The target is a bacterial phasin domain-containing protein, and the sequence used here may be just one domain of it. The binding site is largely helical and combines acidic side chains with patches of nonpolar surface.

Target sequence: MSIDISKVFKDMANIAGQSLQGEGVELGDEFRSALERNKASIAELVEARTFGDINQEDFDVEIAREKEVLQAELIGLEIAGKAAVQKAVNSAMNVLSSAVSAAL

The starting design is a minibinder of 89 residues: HRKFKFSFKNAIAFARDIYDIAARLVREFRGSHRATDPFGRRRFRLFLRQLEALLYALIDASEDPKVKRAFRSVLAAVRRSLRELFGDN

Folding the sequences together gives this model.
């Protein structure tokens, strides 16, 4: 089974941008940049889970850490409120988790 | 032209939030099977290094000495964890 990782990253950026926009926040470009900086790390987790190198519990732990990094990077810019950033990051990471689940 | 514009209270609260998250995740890592797994260890080291880089940037961007001290205190805790868990300096 395979995942179109480029499509997944595009969908993640789109859903996060929509979430931020719904909160009255224009951080789409900043979110894309943060995602791009973390892209290799996230792709590694996708590969590890889909090839069975890690189980779902370990994948969820790693996903939670990726969430913390993305949230901290964006909140540290003082461009968006903490809640708005958390909501956008959670929405984007749910896209990733769903794509991985569908590929299993 | 990236600017750090936290109010003093928001910056202190953010420093505390980073510390609390890092301390919790260090505790969870130490108690997990991932602490003895090469992949898990490399992933957690990466996480701490990312926090370290963020804290250096926040210190650099802060003008208030109290805010700098708060972020430096958190940075010291992150660096201590890197040394204790991975032998990093």
């Amino acid at each position: 089974m395979s995942i179109d990782i480029s499509k997944v990253f595009k969908d993640m950026a789109n859903i996060a941008g929509q979430s931020l926009q719904g909160e009255g926040v224009e951080l789409g470009d900043e979110f894309r940049s943060a995602l791009e900086r973390n892209k290799a790390s996230i792709a590694e987790l996708v590969e590890a889970r889909t090839f069975g190198d890690i189980n779902q519990e370990d994948f969820d732990v790693e996903i939670a850490r990726e969430k913390e990094v993305l949230q901290a990077e964006l909140i540290g810019l003082e461009i968006a409120g903490k809640a708005a950033v958390q909501k956008a990051v959670n929405s984007a990471m749910n896209v990733l988790s769903s794509a991985v689940s569908a590929a299993l | 032209h990236r600017k750090f514009k936290f109010s003093f209270k928001n910056a202190i609260a953010f420093a505390r939030d980073i510390y609390d998250i890092a301390a919790r995740l260090v505790r969870e890592f130490r108690g997990s099977h991932r602490a003895t797994d090469p992949f898990g260890r490399r992933r957690f080291r990466l996480f701490l290094r990312q926090l370290e880089a963020l804290l250096y940037a926040l210190i650099d961007a802060s003008e208030d000495p109290k805010v700098k001290r708060a972020f430096r205190s958190v940075l010291a805790a992150v660096r201590r964890s890197l040394r204790e868990l991975f032998g990093d300096n």

The site spans target residues N38 to K82, and the binder meets it with two helices and adjoining loops. All structures and outcomes described here come from computation, and none has been measured. Each variant is made from the best design so far, called the template, and is compared with it.

The first variant carries F39M, in binder helix 2, and is expected to reduce affinity. In the template, F39 rests against E44, A48 and I54 of the target. With methionine there, the binder cannot be placed reliably, so its new contacts are unknown. A flexible chain may be a poor substitute for a flat, rigid ring on this patch. The starting design remains the template.

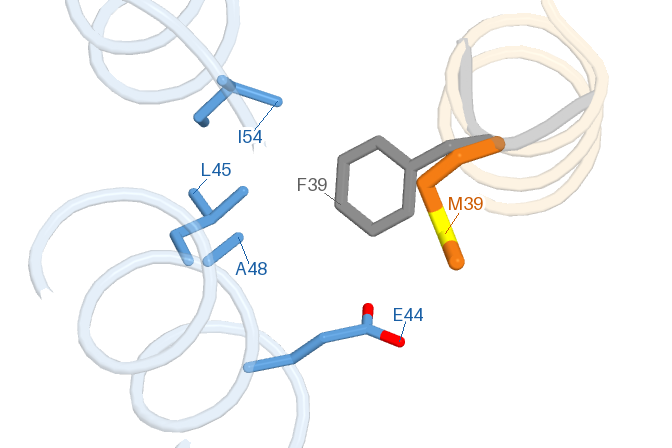
F39M is laid onto the template's pose, with the old side chain in gray, the new one in orange, and target residues E44, L45, A48 and I54 in blue. Only one of the repeated predictions is pictured each time, with dashes for its possible hydrogen bonds; some don't hold up in repeat predictions, and the text doesn't count them.

R43K, one turn along the same helix, gives a predicted loss. Binder R43 forms salt bridges with the target's E44, E62 and E66, hydrogen bonds to S41 and its backbone, and lies against L45 and E62. The lysine variant has no dependable binding geometry. Lysine keeps the positive charge, which suggests that arginine's reach and its broad, hydrogen-bonding guanidinium group also matter.

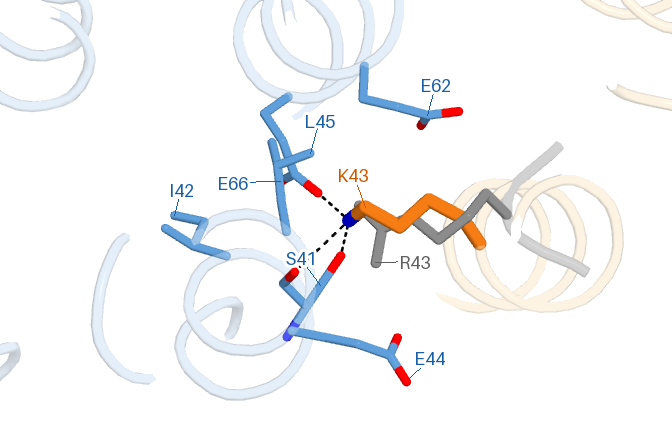
R43K is shown with target residues S41, I42, E44, L45, E62 and E66.

L54I, farther along helix 2, is expected to enhance affinity. Leucine contacts the target's A72, whereas isoleucine contacts both A72 and E73. Elsewhere, binder R2 gains a contact with target L77. The two isomers differ in where they branch, so the benefit probably comes from a better fit of shape. This variant becomes the template.

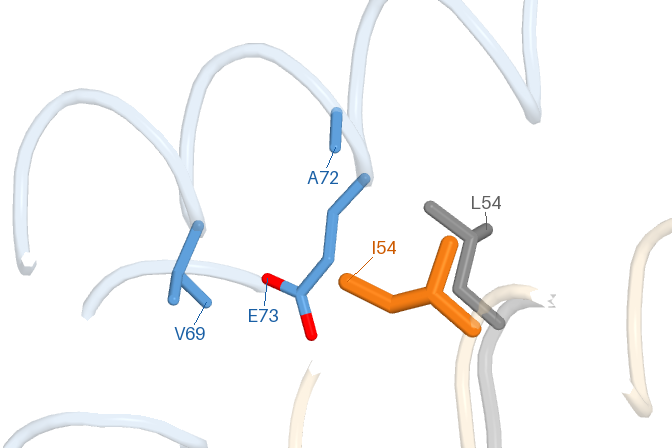
L54I is shown with target residues V69, A72 and E73.

R43M brings a large predicted loss against the new template. Methionine is long enough to mimic arginine's nonpolar stem, but it cannot form salt bridges with the target's E44, E62 and E66, and no trustworthy complex emerges. Nonpolar contact alone appears insufficient in this acidic region, and R43 stays.

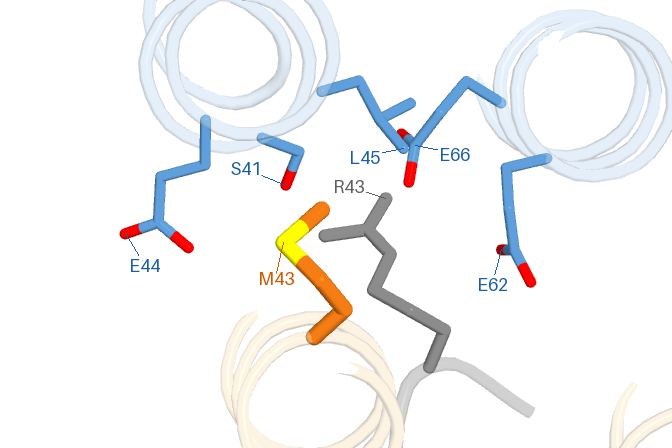
R43M appears beside target residues S41, E44, L45, E62 and E66.

The variant with F47L is far inferior by the score. F47, in the middle of binder helix 2, lies against the target's R65 and V69, while the leucine variant's placement is uncertain. Leucine is hydrophobic too, but it is smaller and lacks an aromatic face, so it may cover the arginine and valine less well. The edit is dropped.

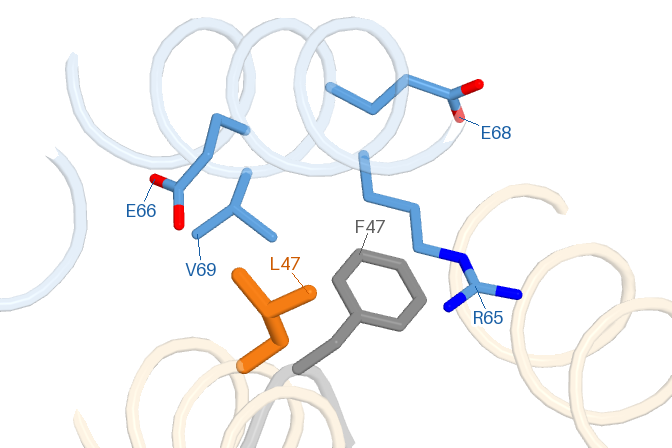
F47L is drawn with target residues R65, E66, E68 and V69.

F39L is expected to reduce affinity greatly. The contacts of binder F39 with the target's E44, A48 and I54 give way to a complex that cannot be modelled with confidence. Taken with the methionine variant, this suggests that the patch favors the size or flatness of phenylalanine over hydrophobicity as such. The template is unchanged.

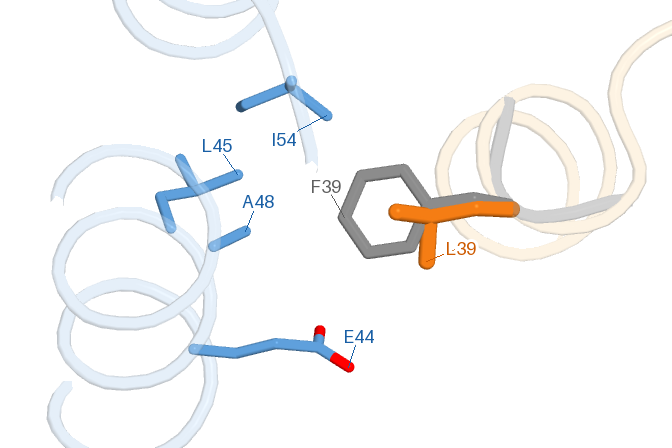
F39L is laid onto the template's pose beside target residues E44, L45, A48 and I54.

With R43Q, the predicted loss is large. Glutamine can donate hydrogen bonds, as arginine does to target S41, but it is shorter and offers the surrounding glutamates no positive charge. The variant has no well-defined position on the target. Polarity alone does not seem to replace arginine, which is retained.

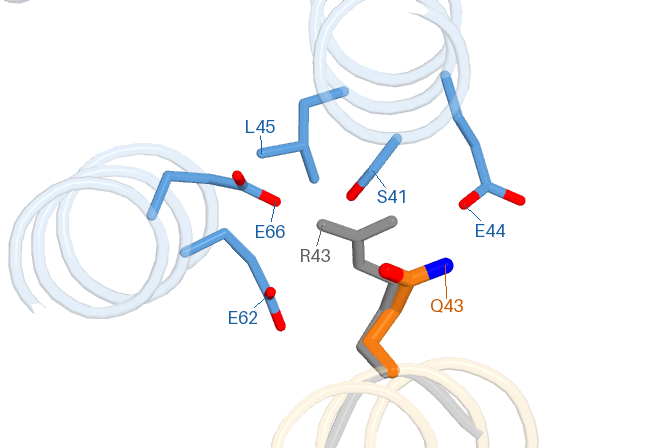
R43Q is overlaid on the template's pose with target residues S41, E44, L45, E62 and E66.

F39S is much inferior to the template by the score. Serine puts a small hydroxyl group where the ring meets the target's E44, A48 and I54, and no reliable arrangement of the chains is found. The nonpolar part of this patch would presumably be left uncovered. The binder keeps F39.

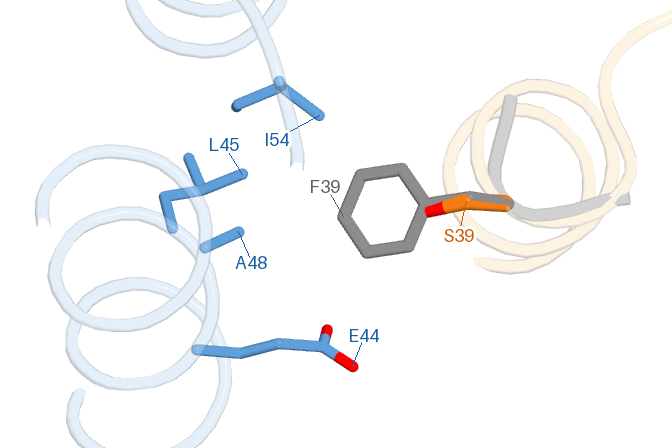
F39S is overlaid on the template's pose with target residues E44, L45, A48 and I54.

Q50I, also in helix 2, is expected to reduce affinity sharply. Binder Q50 has a double role, hydrogen bonding to the target's N38 while leaning on V69. Isoleucine could in principle supply the nonpolar contact, but its side chain cannot form the hydrogen bond. That is a plausible cause, although the variant's interface is too uncertain to confirm it. The edit is set aside.

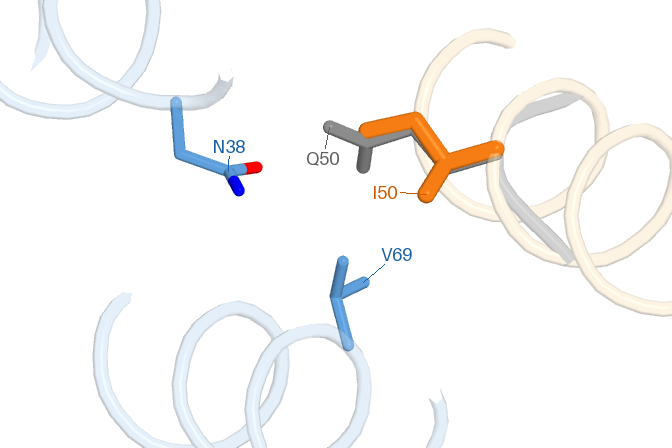
Q50I is shown with target residues N38 and V69.

F4L/F6A, a pair of edits in the binder's N-terminal loop, yields a large predicted gain. In the template, F4 lies on the target's G76 and L77, and F6 also lies on G76. Afterward, L4 only grazes G76 and I79, A6 sits against I79, and binder R2 picks up a contact with target E30. Removing two bulky rings may let the loop settle more comfortably, but neither edit is tested alone, so the credit cannot be divided. Both enter the template.

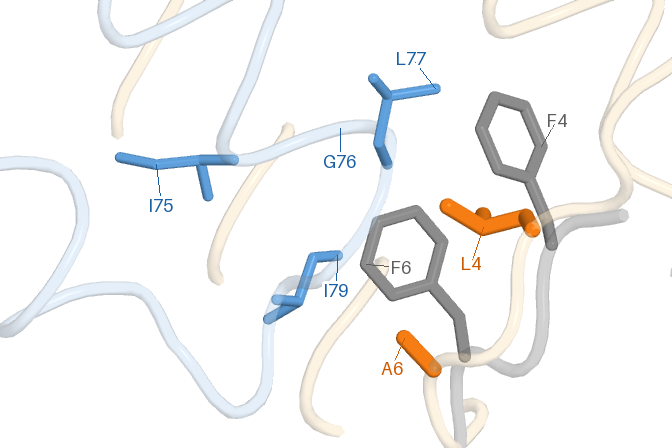
F4L/F6A is shown with target residues I75, G76, L77 and I79.

N10D, in binder helix 1, is superior by the score. Asparagine has no persistent contact with the target, and aspartate merely brushes its I79, so the contacts do not explain the result. A negative charge near the start of a helix can stabilize it, which is one possible contribution. D10 is carried forward.

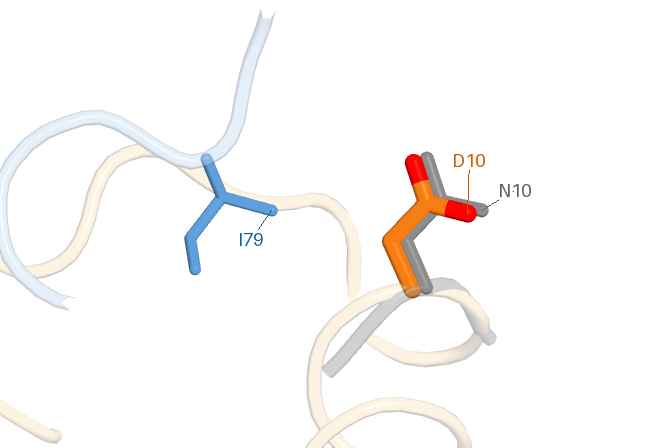
N10D appears beside target residue I79.

H33K/R43H produces a large predicted loss. In the template, H33 in the loop between the binder's helices hydrogen bonds to target D58, and R43 engages the target's S41, E44, E62 and E66. Neither replacement can be located at the interface with confidence. Histidine is shorter than arginine and mostly uncharged at neutral pH, so a penalty would fit the other edits at position 43, but the effect of H33K is not isolated. Neither edit is kept.

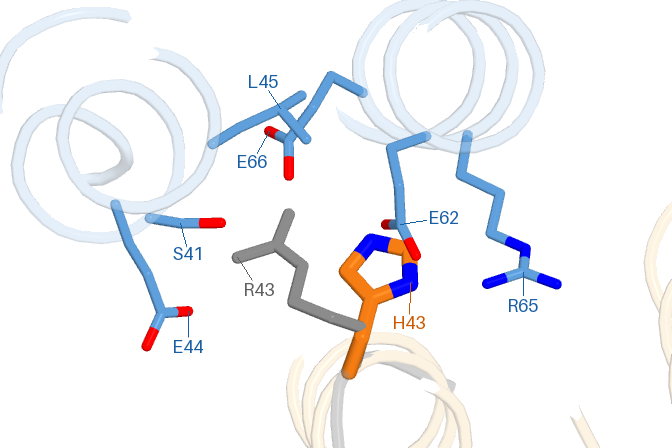
R43H is laid onto the template's pose with target residues S41, E44, L45, E62, R65 and E66.

F47W is expected to reduce affinity. Tryptophan keeps the contact with target R65 and adds a hydrogen bond to that residue's backbone, but it loses the contact that phenylalanine makes with V69. The new bond apparently does not make up for the altered fit. Since both a smaller aliphatic group and a larger ring fare worse, phenylalanine seems well matched to this space, and it stays.

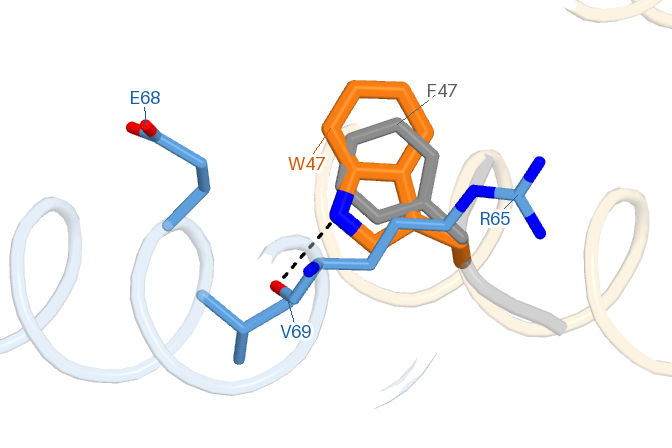
F47W is drawn with target residues R65, E68 and V69.

R2N, near the binder's N terminus, is inferior by the score. In the current template, R2 lies along the target's E30 and L77 and forms a salt bridge with E30. Asparagine makes no lasting contact with the target, probably because it has neither the length nor the charge. The template keeps R2.

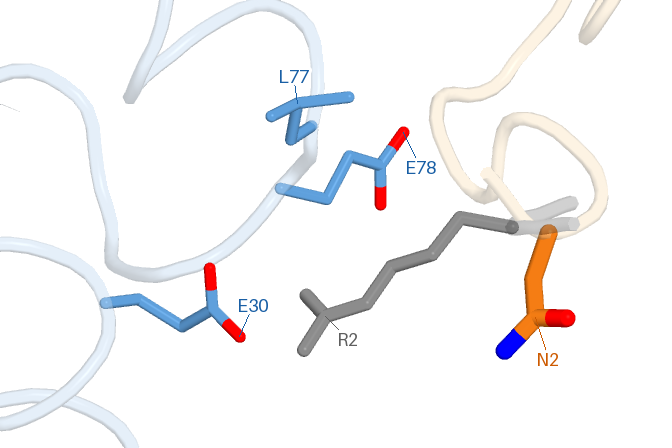
R2N is shown with target residues E30, L77 and E78.

L25D, in helix 1, gives a predicted gain. Leucine makes only glancing contact with the target's R65 and E68. Aspartate places a negative charge near E68, which by itself should be unfavorable, but the neighboring binder residue R24 now forms a salt bridge with that same glutamate. The benefit may therefore be indirect, with the new pairing outweighing the repulsion. This variant becomes the template.

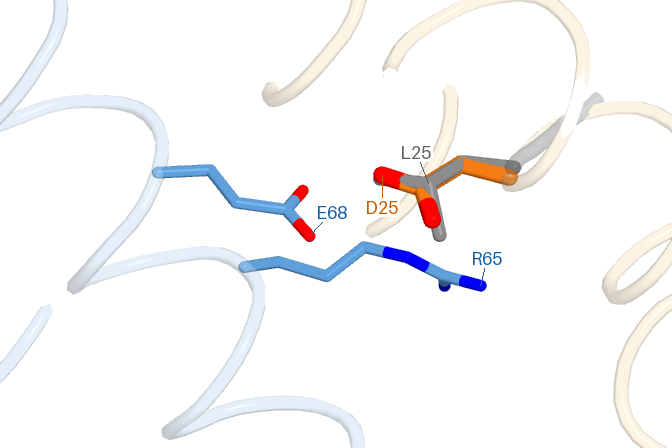
L25D appears with target residues R65 and E68.

F14S, in the same helix, leads to a predicted loss. Binder F14 spreads across the target's A72, I75, G76 and I79. Of these, serine retains only I75, although it adds a hydrogen bond to target K82 and binder L4 comes to rest on G76. Small residues such as alanine and glycine leave room on a helix surface for a ring, and the new contacts seem not to compensate for vacating it. F14 is retained.

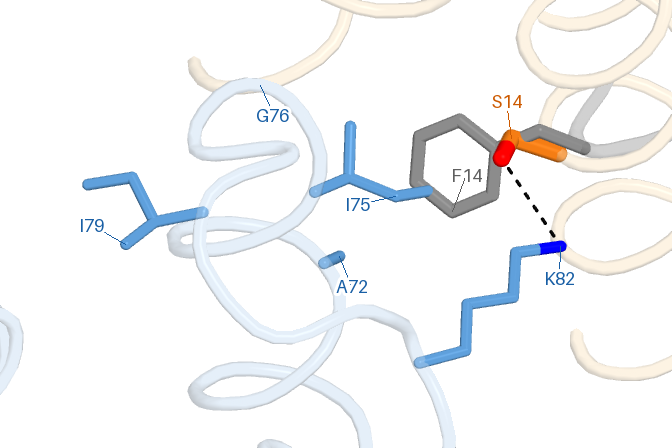
F14S is drawn with target residues A72, I75, G76, I79 and K82.

R43Y is expected to reduce affinity substantially. Tyrosine offers bulk and a hydroxyl group, but it cannot reproduce arginine's salt bridges to the target's E44, E62 and E66, and the variant's binding mode is left unresolved. As with the other replacements here, the likely problem is that charge, reach and hydrogen bonding are needed together. The edit is not adopted.

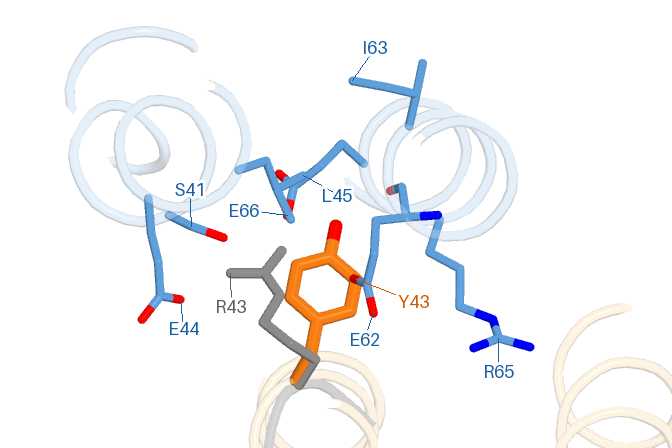
R43Y is laid onto the template's pose with target residues S41, E44, L45, E62, I63, R65 and E66.

The best design overall carries F4L/F6A/N10D/L25D/L54I. It is far superior to the starting design by the score, and its interface is predicted with confidence.

Final sequence: HRKLKASFKDAIAFARDIYDIAARDVREFRGSHRATDPFGRRRFRLFLRQLEAILYALIDASEDPKVKRAFRSVLAAVRRSLRELFGDN

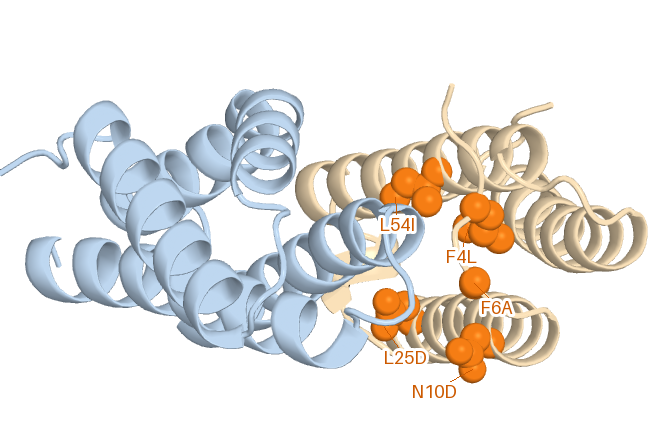
The whole final complex is shown with the target in pale blue, the binder in pale orange, and the side chains that differ from the start as orange spheres.

Against this target, the predictions favor a binder whose second helix presents arginine at position 43 to the target's S41, E44, E62 and E66. They favor a phenylalanine on each side of it, at position 39 for the patch around target A48 and I54 and at position 47 for target R65 and V69. Farther along, glutamine suits position 50, within hydrogen-bonding reach of target N38, and isoleucine is preferred to leucine at position 54, over target A72 and E73.

On the binder's first helix, the predictions favor phenylalanine at position 14 to cover the target's nonpolar surface from A72 to I79. They also favor aspartate at binder positions 10 and 25, for less certain reasons. The N-terminal loop fares best with arginine at position 2 and with leucine and alanine together at positions 4 and 6, in place of two phenylalanines.

The changes to avoid, according to the predictions, are removing the binder's rings at positions 14, 39 and 47, enlarging the ring at 47, trading the amide at 50 for a nonpolar group, putting a short neutral side chain at 2, and replacing R43, even with lysine.